Biochemist: The target is a bacterial HTH asnC-type domain-containing protein: MGKATIDATDRKILSLLIRNARMPFLEIARECGISGAAIHQRVKKMEESGVIRGFRLEVDPTALGYNVSAMIGIRINDPSMNFEIVDGLRRIPEVVECHFVTGKYNIWTRVYCVDHEHLMHTILDHILRVPGVSETETFISLSDSFGRQVSVRDLDQ

The starting minibinder is: GIEVIEDDGKIVVLKMKVEPGSIKILAWIAKNYNVLSLRAYKDEDGDVWAIVRMYKEPKPKKQ

Here is the predicted structure of the unmutated complex.
């Protein structure tokens, strides 16, 4: 549906925006050899189709006082409660990512906290208190080595 | 108390029932030791337990 409808120009636009989301459309237009209006329409179409999910600011969490982060696997008692449990987790502001996963745990999350005491409160007084959560396993992040967007594939190769 | 449930000379596994004050103990451990993982679970009686897998040697202190 949406993912198979992008062309080579769209892929080039995505590659440029992945490197610099603030790249002016006029500069993208020069790189692609088309008009700025055409760039605008292609980006709009990719946003409308969901190929582009949005533009977000990346912030260093330590600049905001978040000095501890962790990945937390969560086991649930009854898989039929999964939407209720995710909704409970969404109410915990320290939880910034939440995924259903295979393996020993049913849910994988990422949390950011100001310190280790805050982390323990988040686990023991908040996450474990969500009805249906039976167990957590926490991996405290030692460093954020890197993160990046997926590469734009050339399907003709 | 705190029970040592595994110790291979380098890595130790601690088990404790979570009670008032456990948050500060667990936070102190996580601040001063290299924690490999922390498990927390509810048993059938509703009691909460923590299992900490960690390096036995404390983190070096900054000057």
């Amino acid at each position: 549906m949406g993912k198979a409808t992008i062309d080579a120009t769209d892929r080039k636009i995505l590659s440029l925006l992945i490197r610099n989301a603030r790249m002016p459309f006029l500069e993208i237009a020069r790189e692609c050899g088309i008009s700025g209006a055409a760039i605008h329409q292609r980006v709009k179409k990719m946003e409308e189709s969901g190929v582009i999910r949005g533009f977000r600011l990346e912030v260093d969490p330590t600049a905001l006082g978040y000095n501890v982060s962790a990945m937390i696997g969560i086991r649930i008692n009854d898989p039929s409660m999964n939407f209720e449990i995710v909704d409970g987790l969404r109410r915990i502001p320290e939880v910034v990512e939440c995924h259903f996963v295979t393996g020993k745990y049913n849910i994988w999350t990422r949390v950011y906290c100001v310190d280790h005491e805050h982390l323990m409160h988040t686990i023991l007084d908040h996450i474990l208190r969500v009805p249906g959560v039976s167990e957590t396993e926490t991996f405290i992040s030692l460093s954020d080595s890197f993160g990046r967007q997926v590469s734009v594939r050339d399907l003709d190769q | 108390g705190i029970e040592v449930i595994e110790d291979d000379g380098k890595i130790v596994v601690l088990k404790m029932k979570v009670e008032p004050g456990s948050i500060k103990i667990l936070a102190w451990i996580a601040k001063n030791y290299n924690v490999l993982s922390l498990r927390a679970y509810k048993d059938e009686d509703g009691d909460v337990w923590a299992i900490v897998r960690m390096y036995k040697e404390p983190k070096p202190k900054k000057q």

All structures and binding effects discussed here are computed, not measured.

Is the binder's L38I variant predicted to bind the target more strongly?

Structural biologist: Yes, it is predicted to bind more strongly. Both side chains rest against target M120, and the binder strand keeps its backbone hydrogen bond to target T138. Further along, binder K42 and V48 gain contact with target L128, so isoleucine may subtly reseat the strand. This variant becomes the reference, on which further mutations are made.

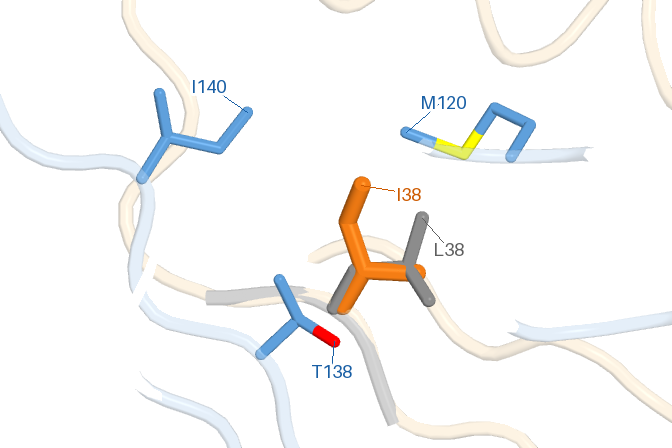
L38I near target M120, T138 and I140, with the old side chain gray, the new one orange and target residues blue. Only one of the repeated predictions is pictured each time, with dashes for its possible hydrogen bonds; the text counts only contacts that most of the models share.

Biochemist: Does K31D reduce the binder's predicted affinity?

Structural biologist: No, computed affinity increases. On the binder's helix, lysine only grazes target H116, whereas aspartate hydrogen-bonds to it. A short carboxylate probably suits that histidine better than a long, positive side chain. D31 joins I38 in the reference.

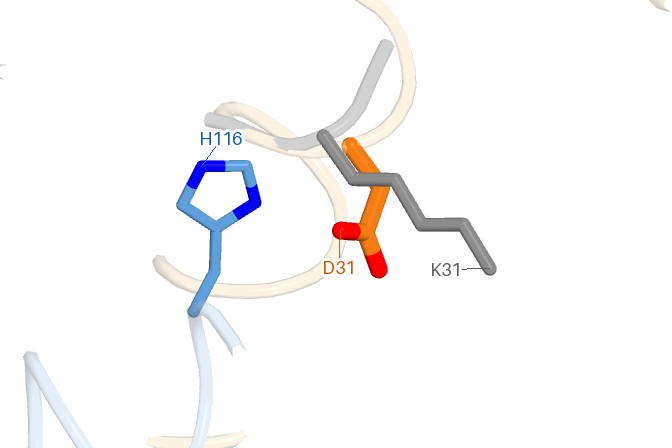
K31D beside target H116.

Biochemist: Does A30S weaken or strengthen the modelled association?

Structural biologist: It does neither in the predictions. At this helix position, serine lies against target H116 as alanine does, and is presumably small enough to fit. The reference keeps alanine.

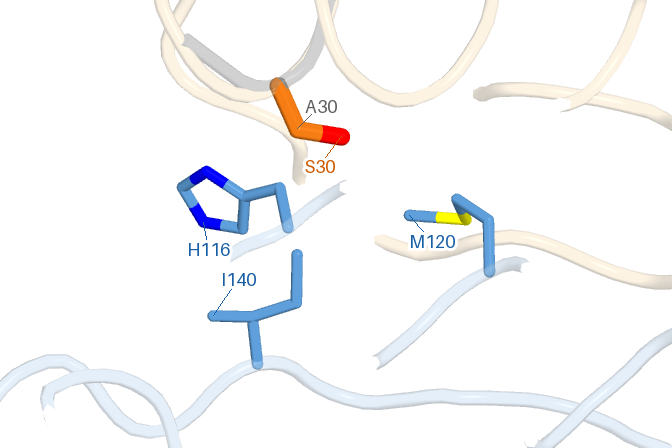
A30S with target H116, M120 and I140.

Biochemist: I'm curious whether R39N is expected to hold the target more firmly than the reference does.

Structural biologist: No, the expected hold is about as firm. Arginine on the binder strand forms a salt bridge with target E135 but sits near the target's positive K104. Asparagine instead hydrogen-bonds to target Y105 and E135, while binder S37 loses its hydrogen bond to target E137. Gains and losses may cancel, and R39 stays.

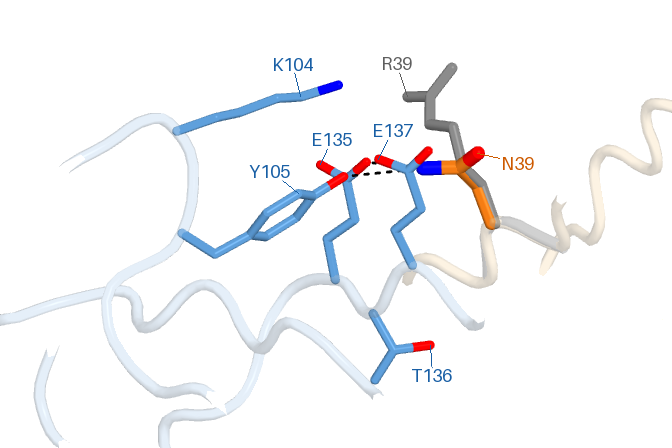
R39N among target K104, Y105, E135 and E137.

Biochemist: Is the A27L variant predicted to bind more strongly?

Structural biologist: No, predicted binding is far weaker. This helix alanine nestles against target H116 and E117. With leucine, the binder cannot be placed reliably, so its contacts are unknown. My inference is that the larger side chain has too little room.

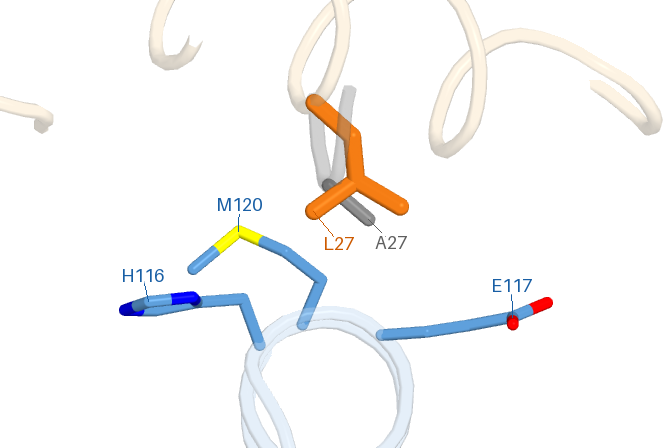
A27L with target H116, E117 and M120.

Biochemist: Does A30L lower the computed affinity?

Structural biologist: Yes, computed affinity decreases. Leucine retains alanine's contact with target H116 and also reaches target M120 and I140. Extra hydrophobic contact sounds attractive, but the bulk may keep the helix from settling closely.

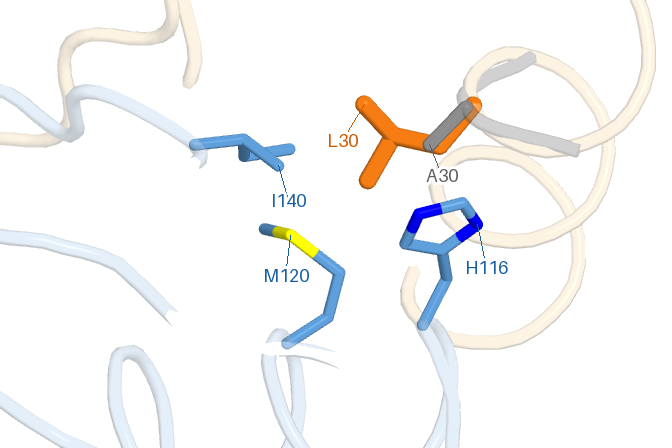
A30L beside target H116, M120 and I140.

Biochemist: Does A40V weaken or strengthen the predicted association?

Structural biologist: Neither, as modelled. Valine preserves the strand's backbone hydrogen bond to target T136 and adds contact with target L124 and L128. Those leucines accommodate a larger nonpolar group without evident benefit, so A40 remains.

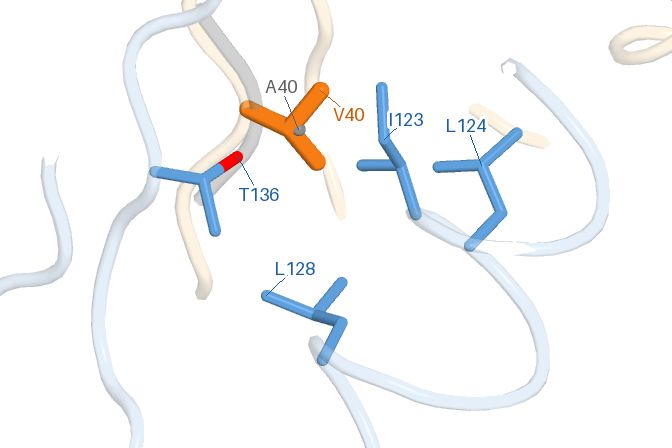
A40V near target L124, L128 and T136.

Biochemist: I wonder whether A40I leaves the target more firmly bound in the model.

Structural biologist: No, it is modelled as just as firmly bound. Isoleucine reaches the same leucines and keeps the backbone bond, while binder R39 gains packing against target E135. The backbone pairing, which alanine already supplies, may be what matters here.

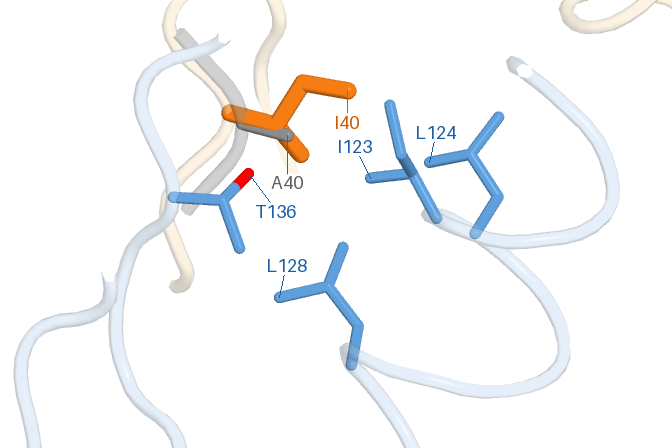
A40I near target L124, L128 and T136.

Biochemist: Is A27R expected to give stronger binding?

Structural biologist: No, it is expected to give weaker binding. Arginine touches target H116 and E117, as alanine does, and forms no salt bridge with the glutamate. The contacts alone don't explain the loss, but together with A27L it suggests that this helix position needs a small residue.

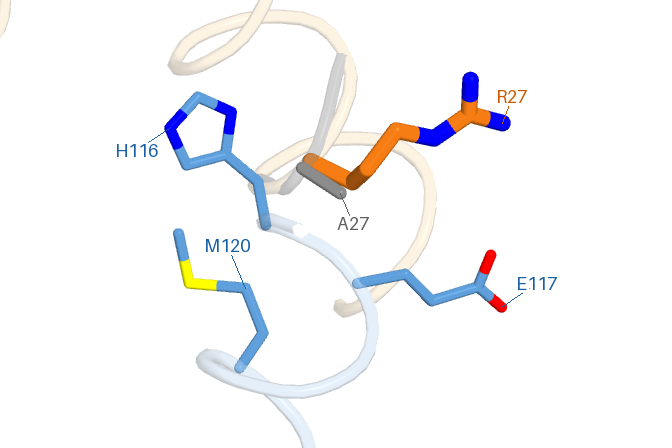
A27R with target H116, E117 and M120.

Biochemist: Does the A30Q mutation reduce predicted affinity?

Structural biologist: Yes, predicted affinity falls. Glutamine still meets target H116, and binder I23 picks up contact with target E117. No contact is visibly lost, so I suspect size again, since both polar glutamine and nonpolar leucine fare worse than alanine.

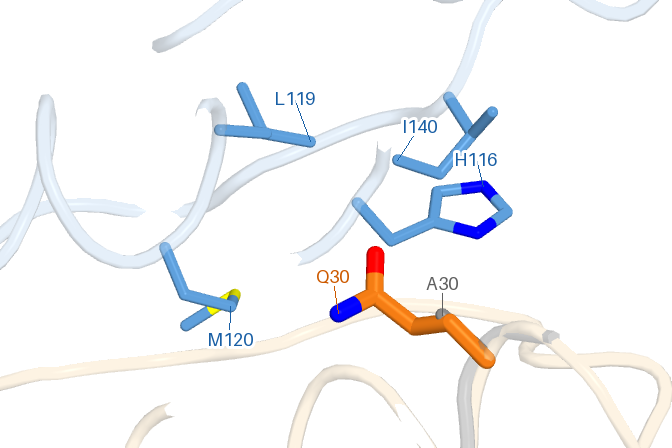
A30Q among target H116, L119, M120 and I140.

Biochemist: Does S37N loosen or tighten the modelled association?

Structural biologist: It is predicted to do neither. Like serine, asparagine on this strand hydrogen-bonds to target E137 and lies against both it and target F139, so either seems to serve. Binder I23 also gains contact with target E117, but the reference is unchanged.

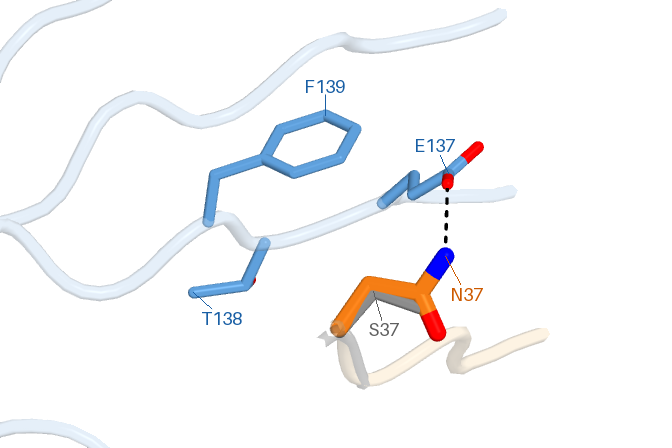
S37N alongside target E137, T138 and F139.

Biochemist: I'm curious whether the reversal, I38L, gives a firmer predicted hold than the reference.

Structural biologist: No, the predicted hold is about the same. Leucine keeps the packing with target M120 and the backbone bond to target T138. Isoleucine's earlier advantage isn't evident now that the binder carries D31, and the contacts don't say why. I38 stays, though the preference looks uncertain.

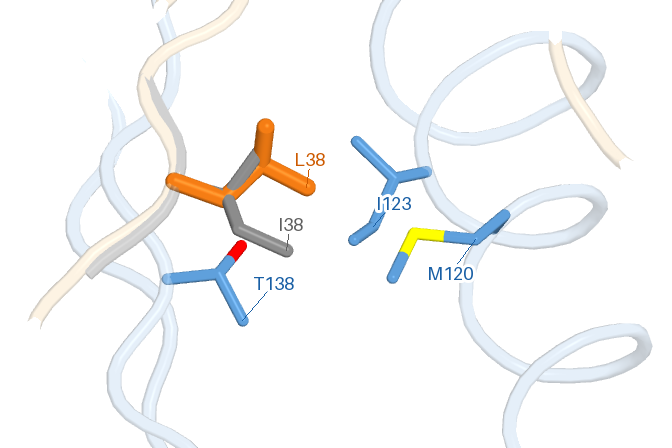
I38L near target M120, I123 and T138.

Biochemist: Is the V48L variant predicted to bind more strongly?

Structural biologist: No, predicted binding is comparable. From another binder strand, valine touches target L128, and leucine extends to target L124 too. As at binder position 40, covering more of this hydrophobic patch brings no clear gain, so valine is retained.

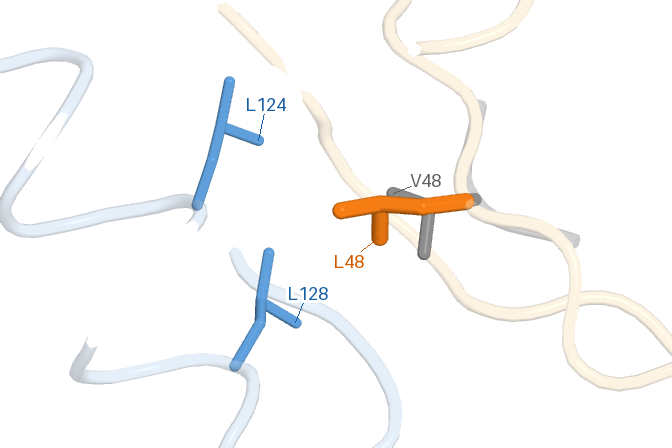
V48L beside target L124 and L128.

Biochemist: Does K42R reduce the expected affinity?

Structural biologist: No, expected affinity holds steady. This strand lysine hydrogen-bonds to the backbone of target L128 and V133, leans on that leucine, and pairs backbones with target S134. Arginine only brushes target L128, R129 and S134, while binder I23 gains contact with target E117. The contacts don't explain why those losses cost so little. K42 stays.

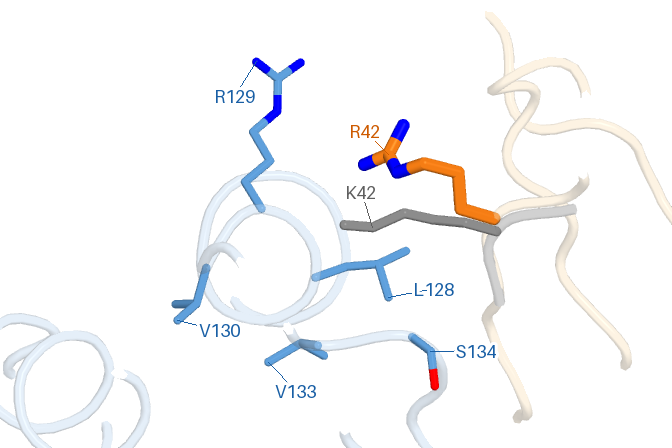
K42R among target L128, R129, V133 and S134.

Biochemist: Does L26Q weaken or strengthen the computed association?

Structural biologist: It weakens it greatly in the predictions. This helix leucine sits against target M120. Glutamine still touches it, and binder I23 gains contact with target L124. The likely cost is burying a polar amide against methionine with no hydrogen bond to the target in return.

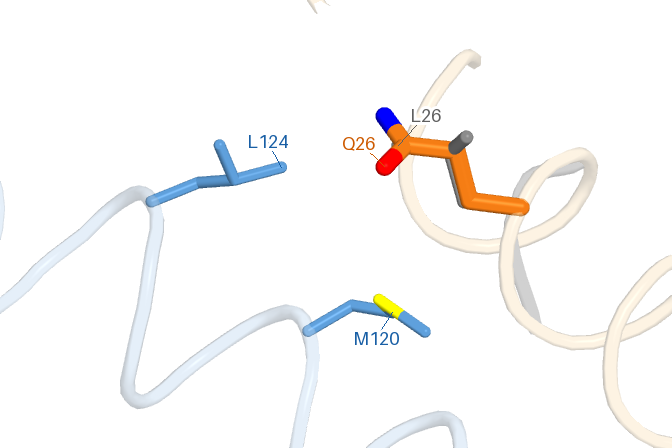
L26Q with target M120 and L124.

Biochemist: I'd like to know whether R39K leaves the target more firmly bound in the model.

Structural biologist: No, it is modelled as about equally firm. Lysine keeps the salt bridge to target E135 and packs against that residue instead of target E137. Its charge remains near target K104, so the electrostatic balance probably changes little. The reference keeps arginine.

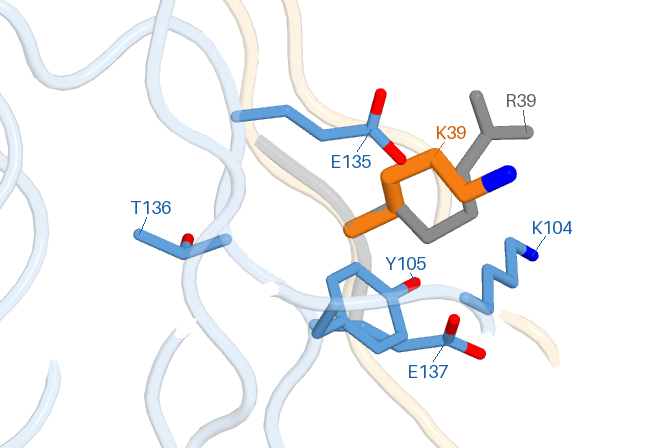
R39K among target K104, Y105, E135 and E137.

Biochemist: Is the A30N variant predicted to bind more strongly?

Structural biologist: No, it is predicted to bind more weakly. Asparagine keeps contact with target H116 and adds target I140. As with leucine and glutamine, crowding is plausible, since only serine matches alanine among the replacements here.

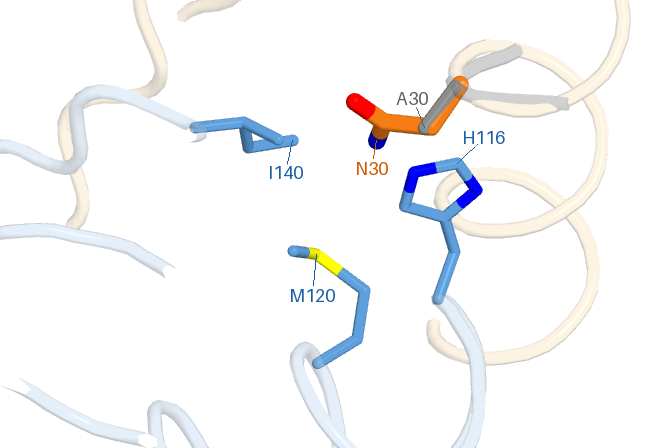
A30N beside target H116, M120 and I140.

Biochemist: Which design ranks best overall?

Structural biologist: The reference carrying L38I and K31D, which is predicted to bind far better than the start and has a confidently modelled interface: GIEVIEDDGKIVVLKMKVEPGSIKILAWIADNYNVLSIRAYKDEDGDVWAIVRMYKEPKPKKQ

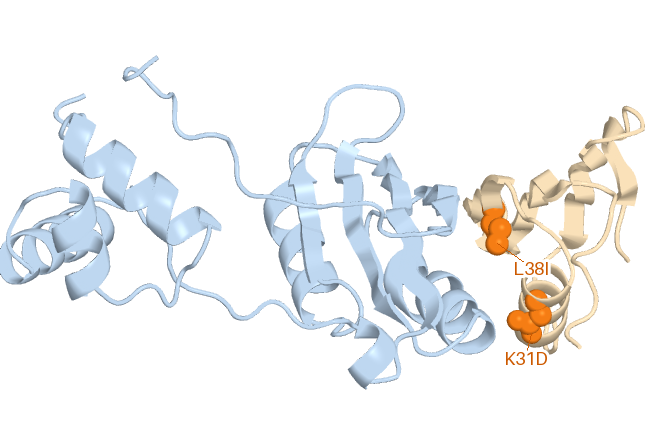
The final complex, with the target pale blue, the binder pale orange and the L38I and K31D side chains as orange spheres.

Biochemist: What does this target want from a binder?

Structural biologist: The predictions favor a strand paired with the target's strand, and a helix lying close against the target's helix. Binder positions 38, 40 and 42 make backbone hydrogen bonds to target T138, T136 and S134. The strand's side chains are fairly forgiving: serine or asparagine at 37, isoleucine or leucine at 38, a positive or hydrogen-bonding partner for target E135 at 39, and lysine or arginine at 42. Larger hydrophobic residues at binder 40 and 48 are tolerated without gain.

The binder's helix is more demanding. The predictions favor hydrophobic leucine at 26 against target M120, alanine at 27, alanine or serine at 30, and aspartate at 31 to hydrogen-bond with target H116. Binder I23 adds packing and K24 forms a salt bridge with target E117, though neither is varied here. The changes to avoid, by these predictions, are a polar residue such as glutamine at 26 and extra bulk at 27 or 30, even when it adds contacts.